Interviewer: What surface of the target does this binder cover?

Designer: The target is a bacterial VRR-NUC domain-containing protein. The binder, a nanobody, covers a largely hydrophobic patch made of the C-terminal helix, the strand beside it and the tail that follows, with charged residues around the rim. Every structure and binding effect here is computed, not measured.

Interviewer: The target sequence is MSNGVVEGFNPAKKPKKREFKIEDYLKEQVEKIGGKCYKFVSPGYDGMPDRIVVFSGCVIFVETKRPGKKPRALQKIRLEELQMQGVITAVVSTKKEADFIVDFLSTRYWRT

The starting nanobody, numbered sequentially along its chain, is EVQLVESGGGLVQAGGSLRLSCVASGITLSDKFMAWYRQPPGNERDWVATIGETLALYADSVKGRFTVSRDNAKNTLYLQMNSLEPEDTATYYCWDRKRNIWGQGTLVTVSS

The predicted pose of the binder on its target:
């Protein structure tokens, strides 16, 4: 019966609110609307954004950061390079910002 | 009554600038998801820009030329349009995502 975990409360079994990474939250919310949030890896180029977000013909490169952190100089350069090619980019560091990206994807009327 | 009213459209020469306003009444304009769209004559409505609390996203065709902003004290969303081109000719609409409310539009005509 008792095994060292008291009152049915176990710190290791607290609500499944893991130490939250904004990257994981973004992925979950994008997938909830039917999109894809792929990890982006570019072996020849440092500083590329963490994620490619795709939904219904829209592509956004997303750099994720902990709240209060900003892109490093090289990451900023990479974002600007992508923007110059006409690609939508974003830096996301909060749940509210991730929600904004998801809302944008689901409400974009680029097709009639 | 909840309304969005656009203004600031008009006739402008190519290379010129205009600032559009979207005044909200019956609701408080805040950090809510809002957008500008445009409908060129005889064409479908196109996305222009979207603004949230801390992020703004732009269509490729207007990036670097247009800036979306808001003034909460005046309950107003703005679209600053610089370096205007004839292809920017359209009726411009603001949109409140949460309530799915559109303004009546303001016509922008860019002449060469």
């Amino acid at each position: 019966m008792s095994n060292g975990v008291v009152e049915g409360f176990n710190p290791a079994k607290k609500p499944k609110k893991r130490e939250f990474k904004i990257e994981d939250y973004l992925k979950e919310q994008v997938e909830k609307i039917g999109g894809k949030c792929y990890k982006f890896v570019s072996p020849g180029y440092d500083g590329m954004p963490d994620r490619i977000v795709v939904f219904s013909g829209c592509v956004i490169f997303v750099e994720t950061k902990r709240p209060g952190k900003k892109p490093r100089a090289l990451q900023k350069i990479r974002l600007e390079e992508l923007q110059m090619q006409g690609v939508i980019t974003a830096v996301v560091s909060t749940k509210k910002e991730a929600d904004f990206i998801v809302d944008f994807l689901s409400t974009r009327y680029w097709r009639t | 009554e909840v309304q969005l009213v656009e203004s600031g459209g008009g006739l402008v020469q190519a290379g010129g600038s205009l600032r559009l306003s979207c005044v909200a009444s019956g609701i408080t304009l805040s950090d809510k998801f809002m957008a500008w769209y445009r409908q060129p004559p005889g064409n479908e409505r196109d996305w222009v820009a979207t603004i949230g609390e801390t992020l703004a996203l732009y269509a490729d065709s207007v990036k670097g030329r247009f800036t979306v902003s808001r003034d909460n004290a005046k309950n107003t969303l703005y679209l600053q349009m610089n370096s205007l081109e004839p292809e920017d000719t359209a009726t411009y609409y603001c949109w409140d995502r949460k309530r799915n409310i559109w303004g009546q539009g303001t016509l922008v005509t860019v002449s060469s």

Where do they meet?

Designer: The binder's F33 in CDR1, T50, L55 and L57 in CDR2, and framework W47 gather around the target's F100 and F104. Binder E53 and R97 form salt bridges with target K96 and D103. Each variant is compared with the incumbent, the best design so far.

Interviewer: Is the L55→Q variant predicted to be a stronger binder than the starting design?

Designer: No, it is predicted to be weaker. L55 rests against the target's E97 and F100, and with glutamine no reliable pose emerges. A polar amide is probably a poor substitute for leucine beside an aromatic ring.

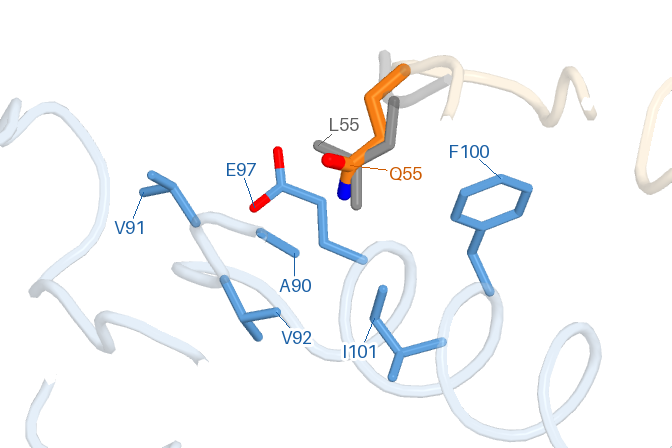
L55→Q near target E97 and F100, with the old side chain gray, the new one orange and target residues blue. Throughout, dashed lines are the polar contacts of just the one model drawn; some don't hold up in repeat predictions, and the text doesn't count them.

Interviewer: Does E53→K, in CDR2, hurt predicted binding?

Designer: Yes, badly. The glutamate pairs with the target's K96, whereas the lysine variant cannot be placed with confidence. The likely cause is that an attraction becomes a repulsion between two positive charges.

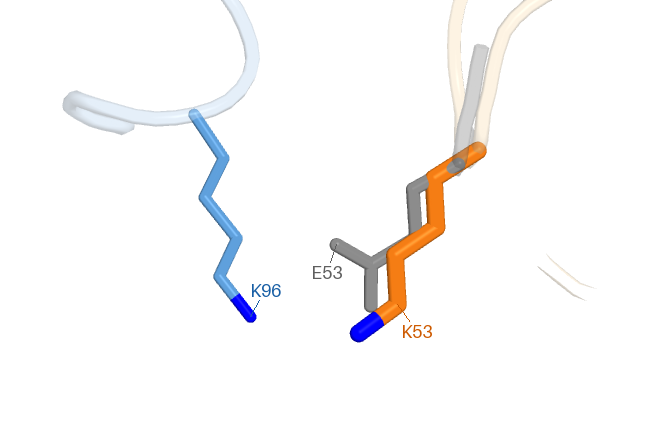
E53→K beside target K96.

Interviewer: Would you expect the L55→T variant to bind less well than the incumbent?

Designer: Yes, much weaker binding is predicted. Again the model finds no dependable pose. Threonine is shorter and more polar than leucine, so it presumably cannot maintain the packing against target E97 and F100.

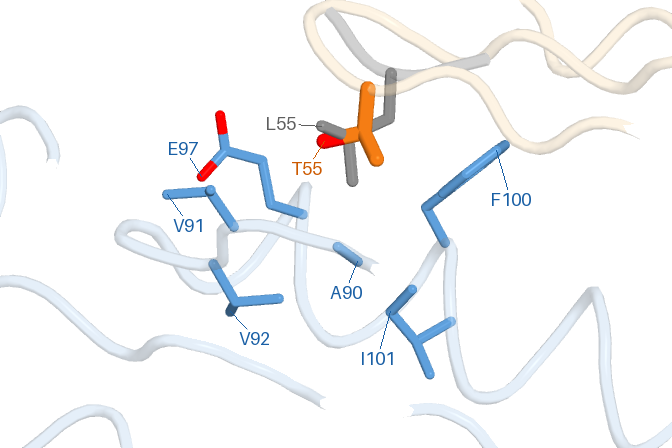
L55→T near target A90, E97 and F100.

Interviewer: Would L57→F, also in CDR2, leave the nanobody binding any differently?

Designer: Yes, it is predicted to bind more strongly, and this variant becomes the incumbent. Leucine touches the target's I88, F100 and F104. Phenylalanine keeps those and also reaches I60, A90 and I101. The ring appears to fill a hydrophobic pocket between helix and strands that leucine only partly occupies.

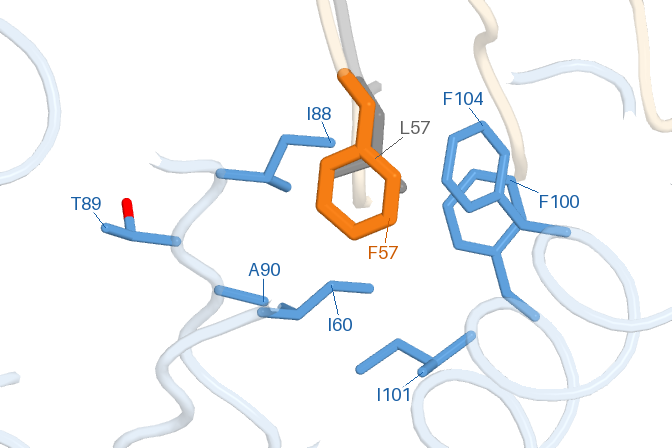
L57→F among target I60, I88, A90, F100, I101 and F104.

Interviewer: How would you classify the predicted effect of T54→R, in the same loop?

Designer: Essentially unchanged, so the incumbent stays. Threonine hydrogen-bonds to the target's E97. Arginine makes a salt bridge with it and a hydrogen bond to the backbone of V91. Elsewhere, binder D31 gains a salt bridge with target K96, while binder K63 loses a hydrogen bond to the V87 backbone. The gains may do little more than offset that loss and the cost of ordering a long side chain.

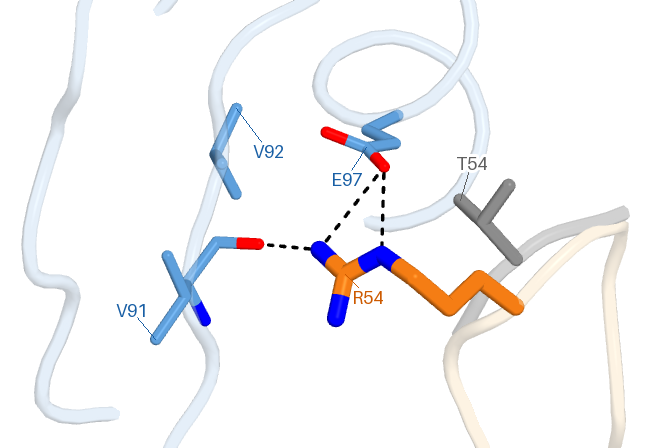
T54→R near target V91 and E97.

Interviewer: Do E53→D, L55→Y, F57→Y and R97→Y together improve complementarity at the interface?

Designer: No, predicted binding worsens sharply, and no trustworthy pose remains. The mutations disturb the salt bridges to target K96 and D103 and both hydrophobic contacts from positions 55 and 57. Burying tyrosine hydroxyls could be costly, but with four changes at once I cannot single one out.

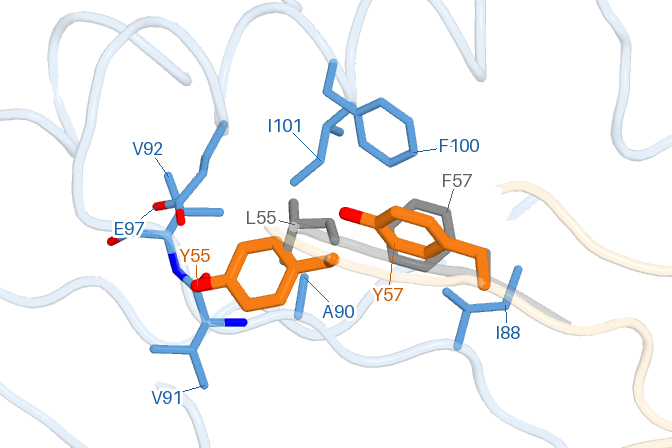
F57→Y and L55→Y, laid onto the earlier design's pose, near target I88, A90, E97 and F100.

Interviewer: Is the F33→I variant, altered in CDR1, predicted to be a stronger binder than the incumbent?

Designer: Yes, it is predicted to be stronger, and it takes over. In the incumbent, F33 lies against the target's F100, D103, F104 and Y109. Isoleucine keeps only F100 and D103, and binder T50 trades F104 for Y109. The contacts don't explain the gain, though an aliphatic side chain may sit more comfortably here than a rigid ring.

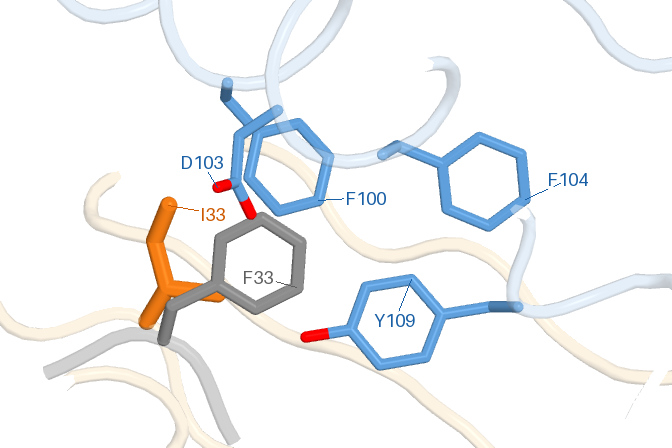
F33→I near target F100, D103, F104 and Y109.

Interviewer: Does D31→S, in that loop too, hurt binding?

Designer: No, predicted binding is essentially unchanged, and the mutation is not kept. The aspartate's salt bridge with target K96 disappears, and serine makes no lasting contact, while binder T50 regains F104. That bridge seems dispensable, perhaps because binder E53 already partners the lysine.

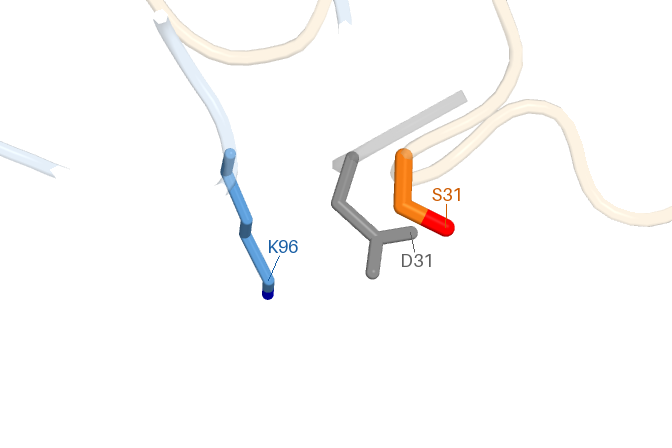
D31→S beside target K96.

Interviewer: Is weaker binding predicted for a variant combining I33→M, T54→R, W95→M and R99→N?

Designer: No, better binding is predicted, and all four pass into the new incumbent. M33 adds the target's F104 and Y109 to the F100 and D103 that isoleucine touches. R54 again engages E97 and the V91 backbone. In CDR3, M95 gives up tryptophan's contact with Y109, and position 99 has no stable contact before or after. Binder Y37 and K63 gain hydrogen bonds to the backbone of target Y109 and V87, respectively. The credit belongs to the set, especially as T54→R alone is neutral in an earlier background.

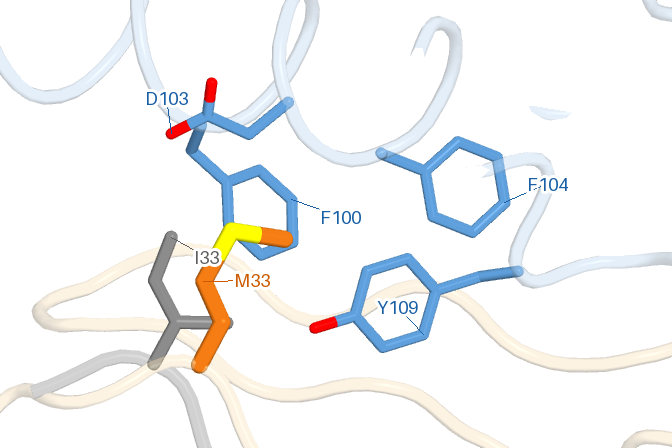
I33→M near target F100, D103, F104 and Y109.

Interviewer: Would A56→E, in CDR2, make any difference to binding?

Designer: Yes, the nanobody is predicted to bind far more weakly. Alanine only grazes the target's F100, and glutamate holds no persistent contact, so the contacts hardly account for such a drop. A charge between binder L55 and F57 might be hard to accommodate, or might unsettle the loop.

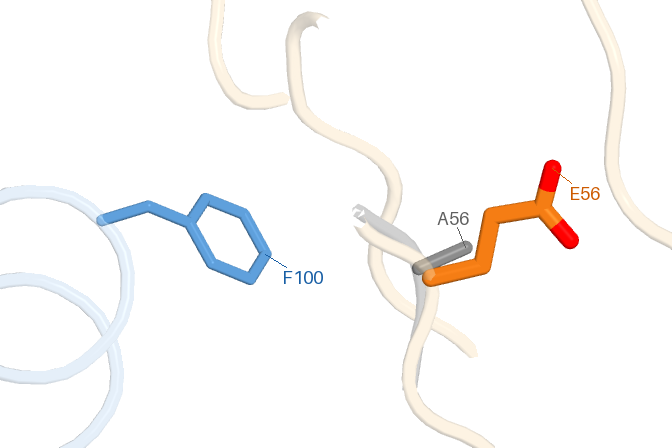
A56→E near target F100.

Interviewer: Is predicted binding increased, decreased or unchanged by T50→M, at the start of CDR2?

Designer: Decreased. Threonine sits against the target's F100, F104 and Y109. Methionine keeps both phenylalanines but exchanges Y109 for D103. Binder M33 loses F104 and Y109, and binder A35 also loses Y109. Despite some new contacts elsewhere, including a salt bridge from binder R97 to D103, the longer side chain seems to crowd its neighbors away from that tyrosine.

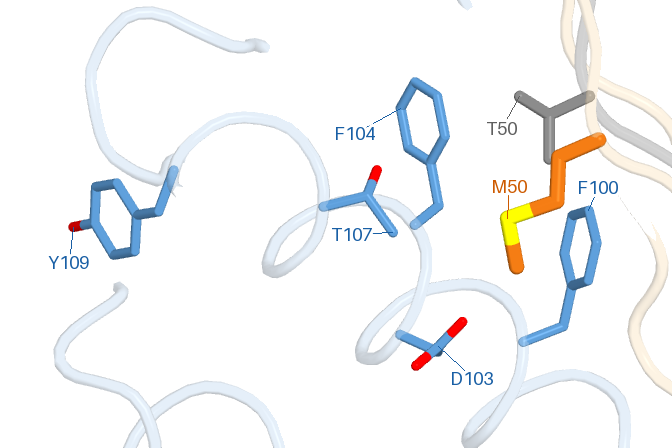
T50→M near target F100, D103, F104 and Y109.

Interviewer: Does F57→S improve the fit to the target?

Designer: No, predicted binding becomes much worse. Phenylalanine fills the pocket lined by target I60, I88, A90, F100, I101 and F104, and the serine variant has no convincing pose. A small polar residue would leave that greasy cavity mostly empty.

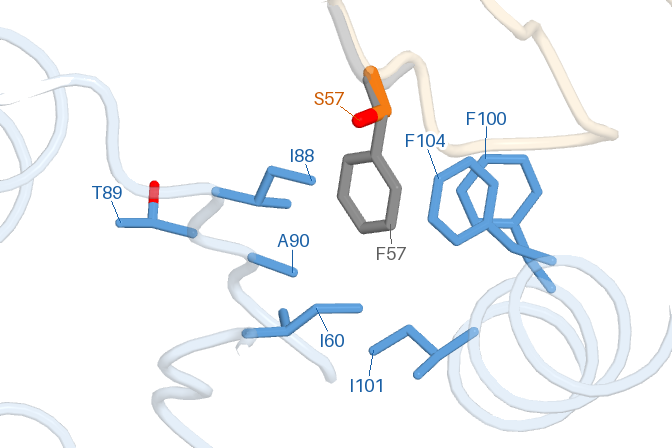
F57→S, laid onto the earlier design's pose, among target I60, I88, F100 and F104.

Interviewer: Is the F57→L variant expected to be a stronger binder than the incumbent?

Designer: No, it is predicted to be far weaker. Restoring leucine retains the target's I88, F100 and F104 but forfeits I60, A90 and I101. Binder K63 also loses its hydrogen bond to the G86 backbone. This mirrors L57→F and suggests that the pocket needs volume as well as hydrophobicity.

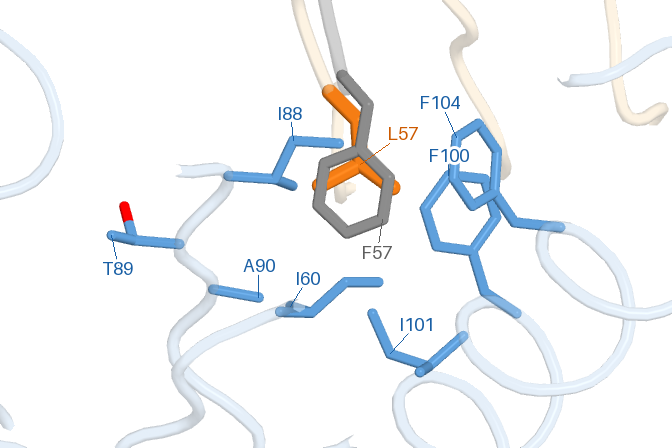
F57→L among target I60, I88, A90, F100, I101 and F104.

Interviewer: Does L55→F hurt binding?

Designer: Yes, it hurts predicted binding severely. The ring keeps leucine's contacts with target E97 and F100 and adds A90 and I101, while binder M33 slips off F104. Extra contacts need not mean a better fit: the bulkier residue may wedge the surfaces out of register.

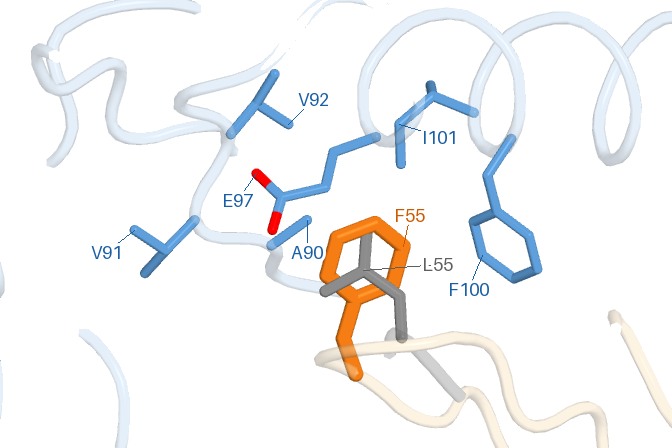
L55→F near target A90, E97, F100 and I101.

Interviewer: Would L55→Q be expected to weaken binding when made on the present incumbent?

Designer: Yes, far weaker binding is predicted. This time there is a pose to inspect. Glutamine merely brushes the target's A90, V91 and E97, abandoning F100. Binder R54 stops packing against E97, and F57 loses I101. With threonine and phenylalanine also faring poorly, this site seems to need both leucine's nonpolar character and its shape.

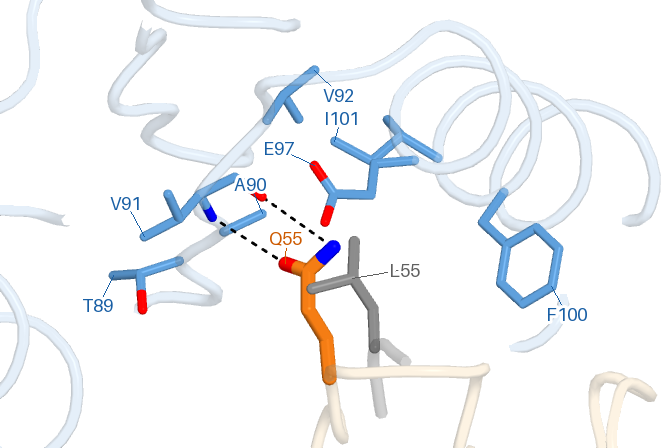
L55→Q near target A90, V91, E97 and F100.

Interviewer: Would M33→F, E53→D, R54→S and F57→L together change how the nanobody binds?

Designer: Yes, it is expected to bind more weakly. F33 lacks methionine's contacts with target F104 and Y109. D53 preserves the salt bridge with K96. S54 hydrogen-bonds to E97 but gives up the salt bridge and the bond to V91, and L57 misses I60 and A90. F57→L is a plausible contributor, since it is damaging alone, but the other effects cannot be separated.

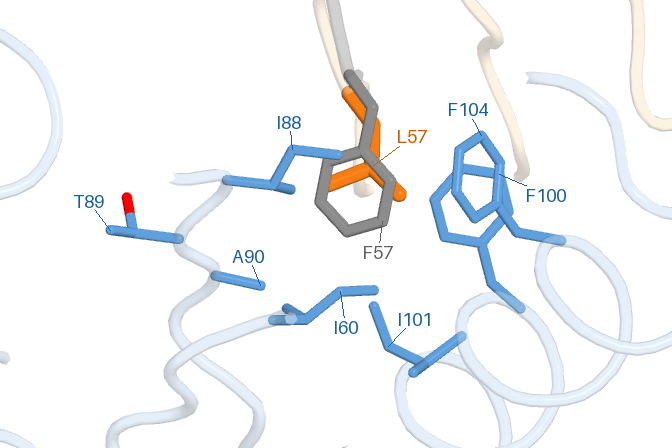
F57→L among target I60, I88, A90, F100 and F104.

Interviewer: How would you classify the predicted effect of R97→T, in CDR3?

Designer: Greatly decreased. In the incumbent, the arginine hydrogen-bonds to the backbone of target T107, R108 and R111 and lies against Y109. Threonine scarcely reaches T107. Binder M33, A35 and Y37 all lose their hold on Y109, and a new salt bridge from binder K98 to D103 does not compensate. The arginine probably pins the target's tail where those residues can meet it.

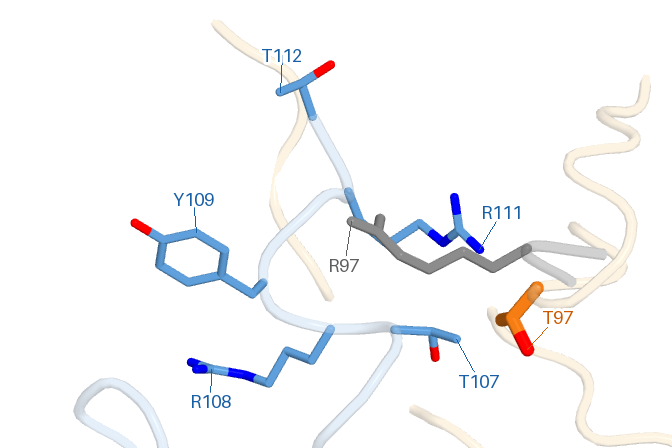
R97→T near target T107, R108, Y109 and R111.

Interviewer: Which design comes out best overall?

Designer: The one carrying F33→M, T54→R, L57→F, W95→M and R99→N relative to the start. It is predicted to bind far better than the starting nanobody, and its modelled interface is confident.

Its sequence is EVQLVESGGGLVQAGGSLRLSCVASGITLSDKMMAWYRQPPGNERDWVATIGERLAFYADSVKGRFTVSRDNAKNTLYLQMNSLEPEDTATYYCMDRKNNIWGQGTLVTVSS

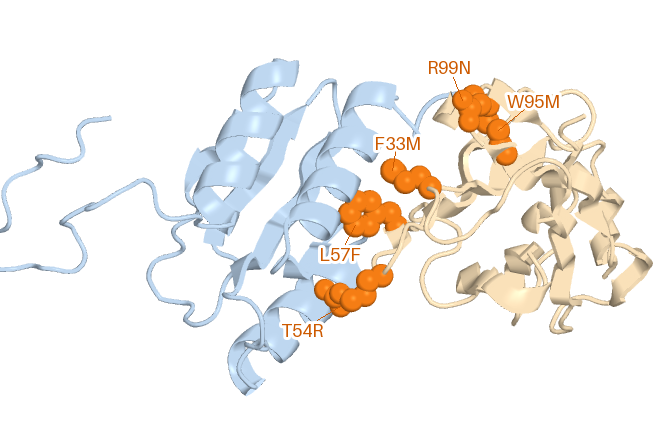
The final complex, with the target pale blue, the binder pale orange and the side chains that differ from the start as orange spheres.

Interviewer: So what does this target want from a binder?

Designer: The predictions favor a closely fitted hydrophobic center around the target's F100 and F104. That means phenylalanine at binder position 57 to fill the pocket reaching I60, A90 and I101, leucine at 55, a compact threonine at 50, and an aliphatic residue such as isoleucine or methionine at 33.

At the rim, they favor an acidic residue at 53 facing target K96, and arginine at 97 to hold the backbone of the tail near Y109. Positions 31 and 54 look more forgiving, as a salt bridge lost or gained there alone changes little.

They disfavor a smaller residue at 57, polar or aromatic replacements at 55, glutamate at 56, methionine at 50, a positive charge at 53 and shortening 97 to threonine. Across this surface, having the right side-chain size and chemistry at each position appears to matter more than simply adding contacts.